The target was the grapevine small ribosomal subunit protein eS1y: AVGKNKRISKGKKGGKKKAADPFAKKDWYDIKAPSIFSVRNVGKTLVSRTQGTKIASEGLKHRVFEISLADLQNDEDHAYRKIRLRAEDVQGKNVLTNFWGMDFTTDKLRSLVRKWQTLIEAHVDVKTTDNYTLRMFCIAFTKKRQNQNKKTSYAQSSQIRQIRRKMREIMTTQAASCDLKELVRKFIPEMIGREIEKATSSIYPLQNVFIRKVKILKAPKFDLGKLMEACSW

The starting design was a 68-residue minibinder: EESFLFRLPNGFVARILRWRNEDGKRWYYFVPVIDKDGRVHPRNVSSLRKLSRRELKRIAERIVREAQ

Co-folded model of the target and the binder:
Amino acid sequence: AVGKNKRISKGKKGGKKKAADPFAKKDWYDIKAPSIFSVRNVGKTLVSRTQGTKIASEGLKHRVFEISLADLQNDEDHAYRKIRLRAEDVQGKNVLTNFWGMDFTTDKLRSLVRKWQTLIEAHVDVKTTDNYTLRMFCIAFTKKRQNQNKKTSYAQSSQIRQIRRKMREIMTTQAASCDLKELVRKFIPEMIGREIEKATSSIYPLQNVFIRKVKILKAPKFDLGKLMEACSW
Amino acid sequence: EESFLFRLPNGFVARILRWRNEDGKRWYYFVPVIDKDGRVHPRNVSSLRKLSRRELKRIAERIVREAQ
Repeated sequence: AVGKNKRISKGKKGGKKKAADPFAKKDWYDIKAPSIFSVRNVGKTLVSRTQGTKIASEGLKHRVFEISLADLQNDEDHAYRKIRLRAEDVQGKNVLTNFWGMDFTTDKLRSLVRKWQTLIEAHVDVKTTDNYTLRMFCIAFTKKRQNQNKKTSYAQSSQIRQIRRKMREIMTTQAASCDLKELVRKFIPEMIGREIEKATSSIYPLQNVFIRKVKILKAPKFDLGKLMEACSW
Repeated sequence: EESFLFRLPNGFVARILRWRNEDGKRWYYFVPVIDKDGRVHPRNVSSLRKLSRRELKRIAERIVREAQ
């Protein structure tokens, strides 16, 4: 029967030529990063077109995109960090996103772990001034002193406790004193890690002090006006 | 502005888009792979060099393996 159409075929029956275009009912949307990043258009996503009760913008809402910070800053020196962006709103063919987290690549983490040093980690839960609750993870490693004779650079457990306390204090202070936008602005040049390294040097010299992971635990109620400010140029 | 169509193993199809952004330094690729059931497996990739058609096909094939 000639009555077969796209819905009947489901792409399974293939006519005499290639099957129906699997992209025919999809629209391409641009992913727009927050204005704190140098590069705003960092990729695309697909969604089924609005039909009946299914709205395309609802299919995009709260999607999470993982994008290299190197792409967001056009700088390969940032390639070890991955940024999570969550879709918050749709304006035309633009998906407006907000910061939703940060993590290191597996390769970067593996490269940091070495013999003969102490690995020190700490985490805090903190609320920003604009009511984002997030968890920050800091990692640090002991540093061999110049002209040190022995192979190992191990910290004593009392020193490790002091360092962790300082790490938590600094992360809490830095995150609680600003909004999320300004906090992310501090993450990019690794300001918090540098502050921790400086503050702990009298306890035990550290190297490779990073905020290695950030998770958004709770976000405030969506406010389109505030999102537009974060995404505007 | 360019698109590339690949027929992939097990009925997967990819239509890869390539473009440059404002400063022209980086190549961007959107790699949506659709399986035979209509599920979309998208990926965004960038590179400082222009990737060959063969390299793009390898990226799409990796997505197929991960989806199976």

The site ran from the target's P22 and F23, across a strand surface carrying W28 and G43 through L46, to a polar patch around D71, N74 and E76. The binder covered it with three strands and their neighboring loops. All structures here came from computation, and the effects on binding were likewise predicted, not measured.

The first variant, V40Q, was flagged as a probably looser binder than the starting baseline in the predictions. On the binder's fourth strand, V40 had only grazed target K26 and L46. With the longer, polar glutamine there, the binder could not be placed reliably, leaving the cause unclear.

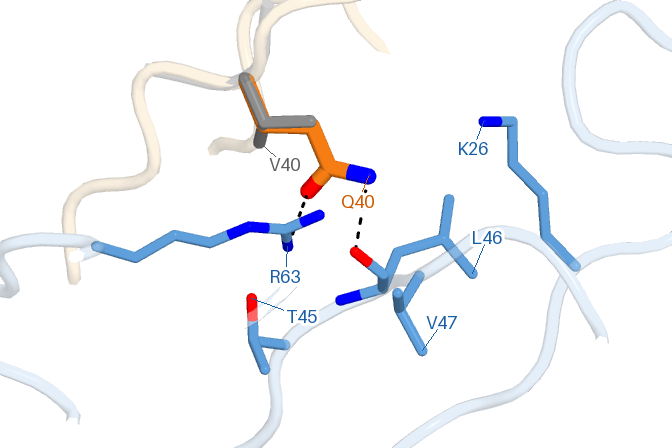
V40Q near target K26, T45 and L46, with the old side chain in gray, the new one in orange and target residues in blue. Each close-up shows one of several predicted models, with close polar atoms joined by dashes; a bond that most other predictions lack is treated as absent in the text.

What G38D did, basically, was boost predicted binding. The fourth-strand glycine had just brushed target K26, whereas aspartate formed a salt bridge with it. Pairing those opposite charges seemingly outweighed the loss of a hydrogen bond between binder R26 and target N74. This variant became the baseline.

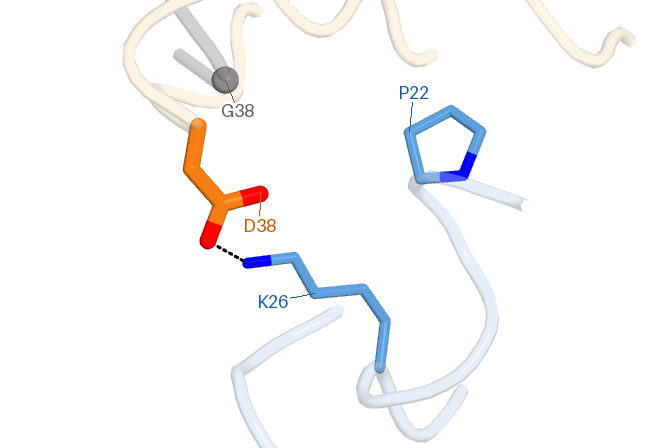
G38D beside target P22 and K26.

Versus that baseline, W19H was predicted to be the weaker binder. The second-strand tryptophan had lain across target G43 and K44, but the smaller histidine covered only G43. New contacts elsewhere, including a salt bridge from binder D38 to target K54, did not compensate, suggesting that this stretch of target strand suited a broad ring.

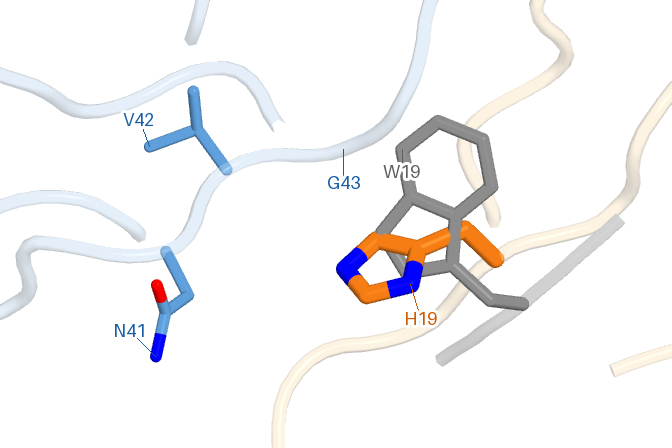
W19H beside target N41, V42 and G43.

A14F rendered the modelled binder far less potent at binding the target. This second-strand alanine had made only glancing contact with target F23, and the variant had no dependable bound arrangement. A bulky ring may have disturbed the binder's own packing, though the contacts could not show that.

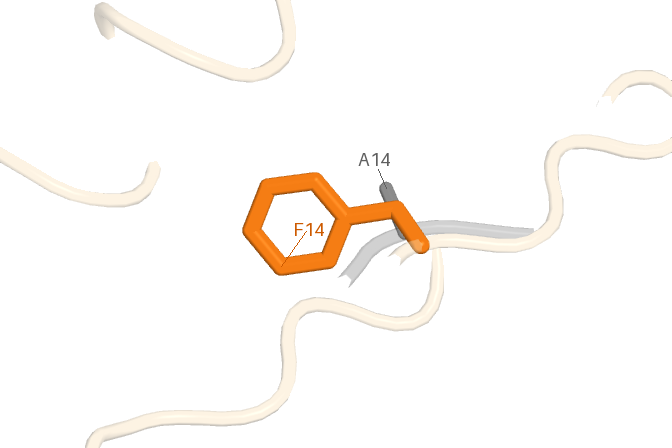
A14F, with no target residue near enough to be drawn.

Introducing D23L was expected to leave binding about intact. In a binder loop, D23 had hydrogen-bonded to target N74, and leucine rested against that residue instead. Binder K25 and R26 also picked up contacts with it, while binder R15 gained a salt bridge to target D21. These gains may have offset the lost bond, but the baseline kept D23.

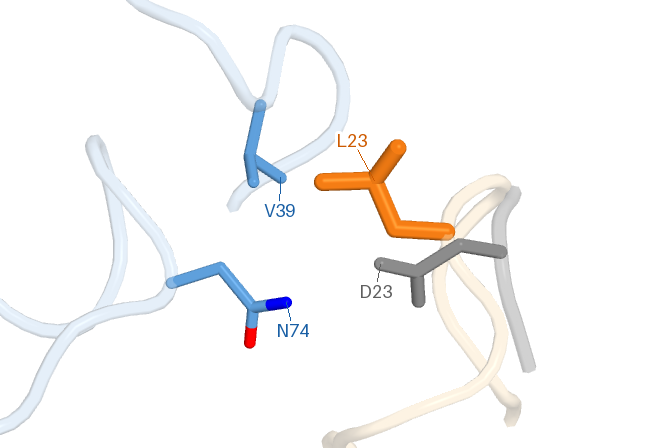
D23L beside target V39 and N74.

D23S, at the same position, was flagged as far looser in predicted binding. Aspartate's hydrogen bond to target N74 gave way to a complex too uncertain to interpret. Serine may have been too short, since leucine had shown that the charge was dispensable.

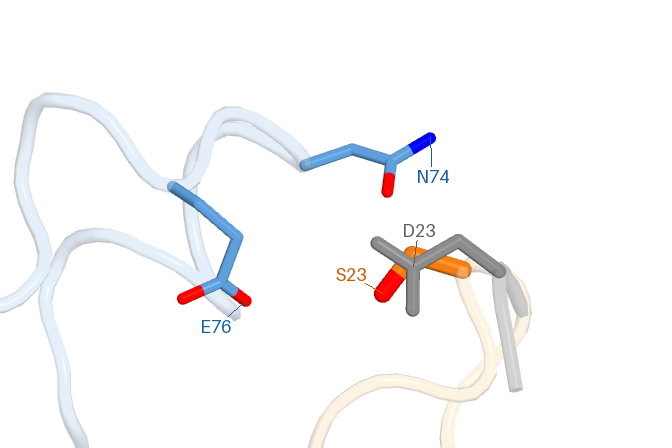
D23S beside target N74 and E76.

What S46N did was sharply reduce computed binding. The fourth-strand serine had donated a hydrogen bond to D71, on a target helix. Asparagine can donate one too, but no convincing placement emerged, so its larger amide perhaps did not fit where the hydroxyl had.

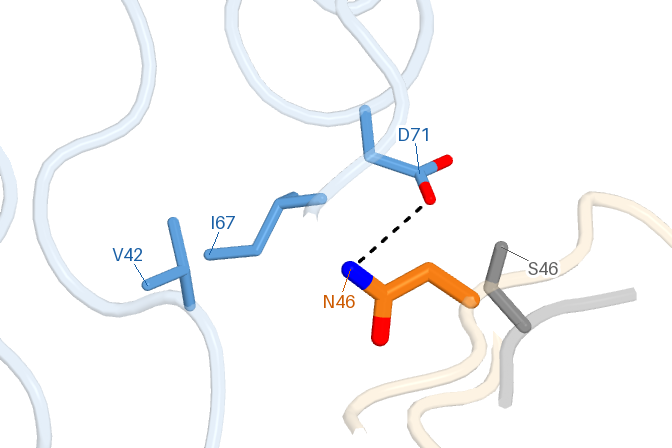
S46N beside target V42, I67 and D71.

Against the baseline, D23Q was predicted to be much the weaker binder. No trustworthy structure showed what replaced the loop's hydrogen bond to target N74. Glutamine is longer than aspartate and serine shorter, while the tolerated leucine branches at the same point, hinting that shape mattered more than polarity.

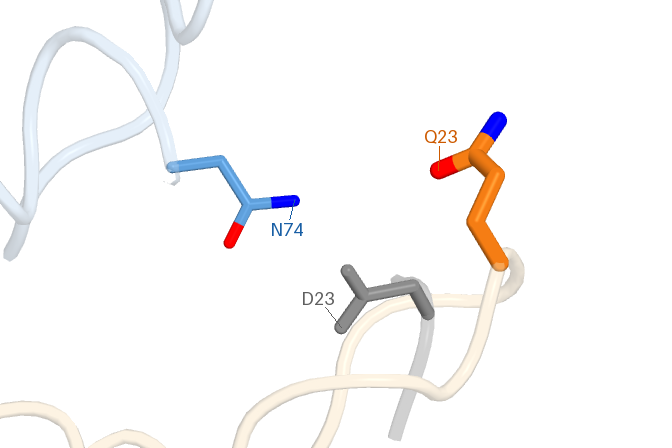
D23Q beside target N74.

L17W made the binder far less potent in the predictions. From the second strand, leucine had nestled against target W28 and K44, in the middle of the site. With tryptophan the binder found no clear position, plausibly because the double ring crowded an already filled space.

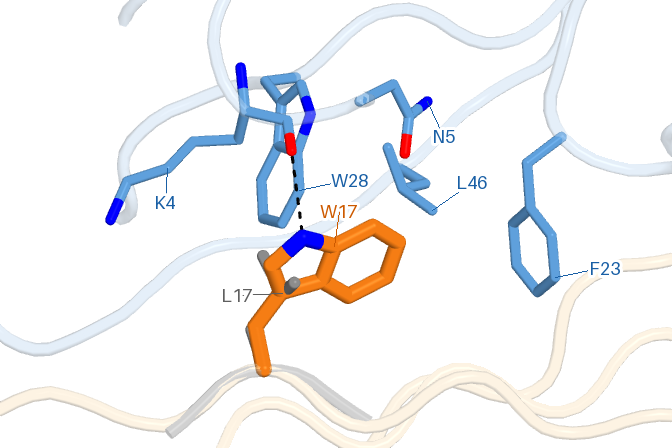
L17W with target F23, W28 and L46.

Introducing V13A lowered predicted binding. The second-strand valine had touched both P22 and F23 of the target, while alanine reached only P22. The binder shifted, gaining contacts near the target's N-terminus but pulling its L17 off target W28. Valine's branches apparently helped keep the sheet seated.

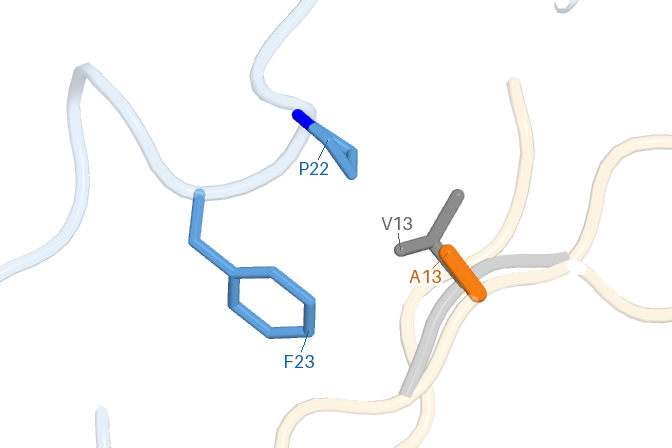
V13A beside target P22 and F23.

L48K was flagged by the modelling as far looser than the baseline. This loop leucine had leaned against target E76. Although lysine could in principle pair with that glutamate, the variant gave no credible complex, and the contacts did not explain why.

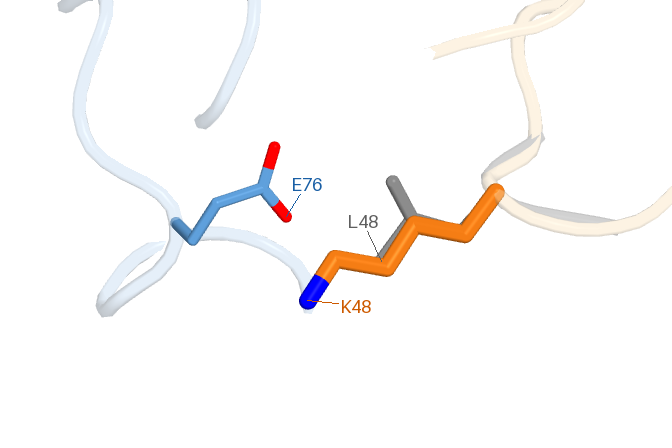
L48K beside target E76.

The effect of P42Q was to strengthen predicted binding. Proline had made no lasting target contact from the fourth strand, whereas glutamine hydrogen-bonded to target T45 and the backbone of target L46. Its amide seemed to anchor the binder to that strand, even as binder P32 lost touch with target L46. The change joined G38D in the baseline.

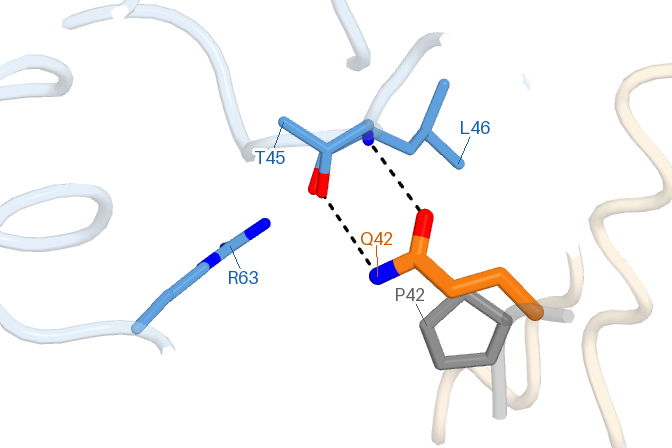
P42Q beside target T45, L46 and R63.

Versus the updated baseline, D23G was computed to be the weaker binder. Here neither aspartate nor glycine held a consistent target contact, so the contacts offered no explanation. Glycine may have made the binder's loop too flexible.

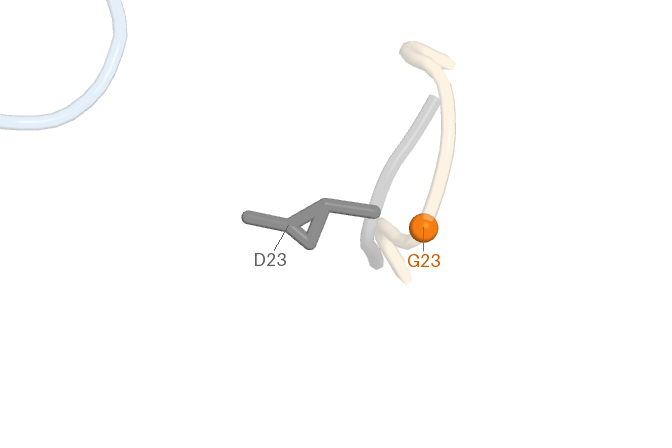
D23G, with no target residue within drawing distance.

F30E left the modelled binder much less potent. On the third strand, phenylalanine had spanned target W28, K44, T45 and L46. Glutamate kept the first two and hydrogen-bonded to the target's K44 backbone, but the binder moved, separating its V13 from target P22 and its R15 from target W28. A charged group was probably a poor substitute for a ring in this central packing.

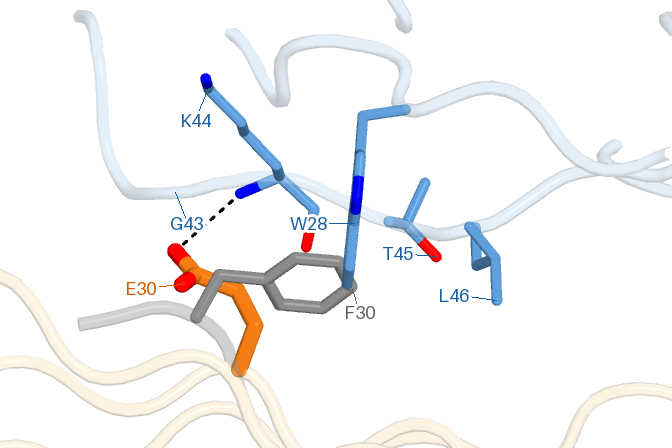
F30E with target W28, K44, T45 and L46.

Introducing V13T left expected binding essentially unchanged. Threonine shares valine's branched shape and, unlike alanine, preserved the contacts with both target P22 and F23. That outline appeared to matter more than being wholly nonpolar. The baseline retained valine.

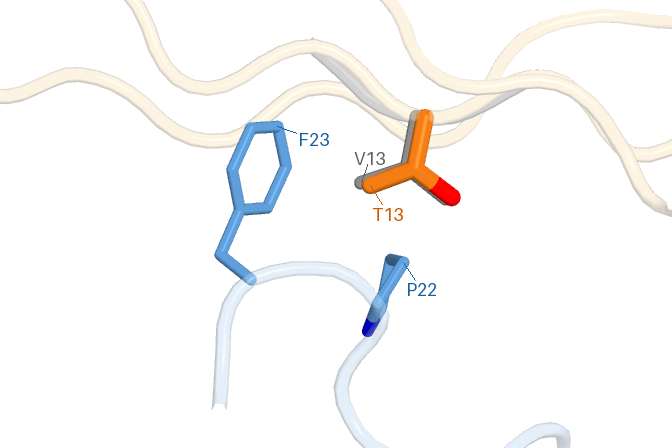
V13T beside target P22 and F23.

F30Y was flagged as a far looser binder in the predictions. It added only a hydroxyl to the ring that had sat against target W28 and K44 through L46, yet no reliable complex resulted. Together with F30E, this suggested little tolerance for a polar group there.

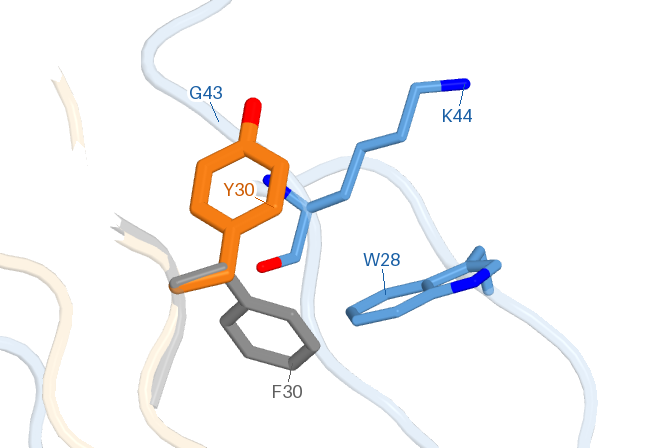
F30Y with target W28, G43 and K44.

What Y28M did was raise predicted binding. The third-strand tyrosine had pressed against target V42 and D71, while methionine only skimmed V42. Meanwhile, binder E22 gained packing and a hydrogen bond with target N41, and binder R26 bonded to the backbone of target A70. The slimmer side chain may have let the neighboring loop settle closer, and the change was kept.

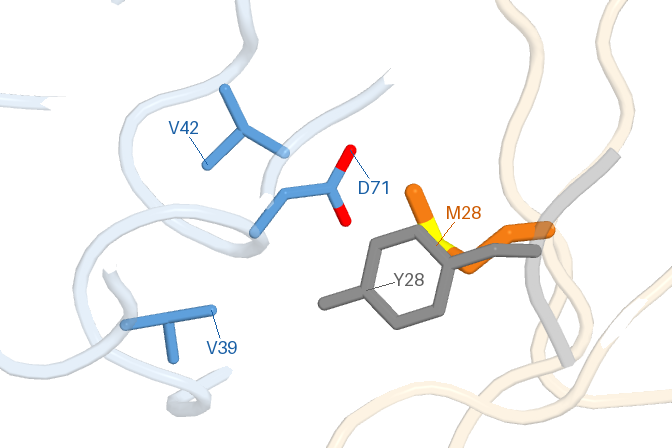
Y28M beside target V39, V42 and D71.

The best design combined G38D, P42Q and Y28M, and was predicted to bind far better than the start, with a confidently modelled interface: EESFLFRLPNGFVARILRWRNEDGKRWMYFVPVIDKDDRVHQRNVSSLRKLSRRELKRIAERIVREAQ

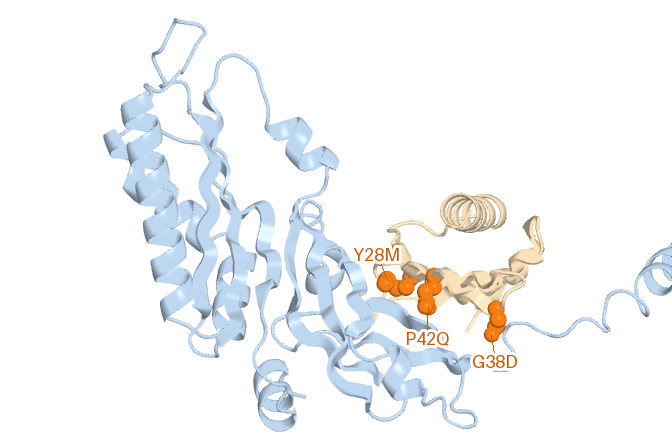
The whole final complex, with the target in pale blue, the binder in pale orange and the G38D, P42Q and Y28M side chains as orange spheres.

For this target, the predictions favored a closely fitted, largely nonpolar center. On the binder, that meant phenylalanine at 30 and leucine at 17 against target W28 and K44, tryptophan at 19 over target G43 and K44, and a small branched residue at 13 against target P22 and F23.

Around that center, they favored polar groups with suitable reach: aspartate at 38 for target K26, glutamine at 42 for target T45 and L46, and serine at 46 for target D71. Methionine was preferred to tyrosine at binder position 28, and aspartate or leucine suited 23. The binder changes to avoid were extra bulk at 14, 17 or 46, smaller side chains at 13 or 19, polar or charged replacements at 30, 40 or 48, and serine, glutamine or glycine at 23.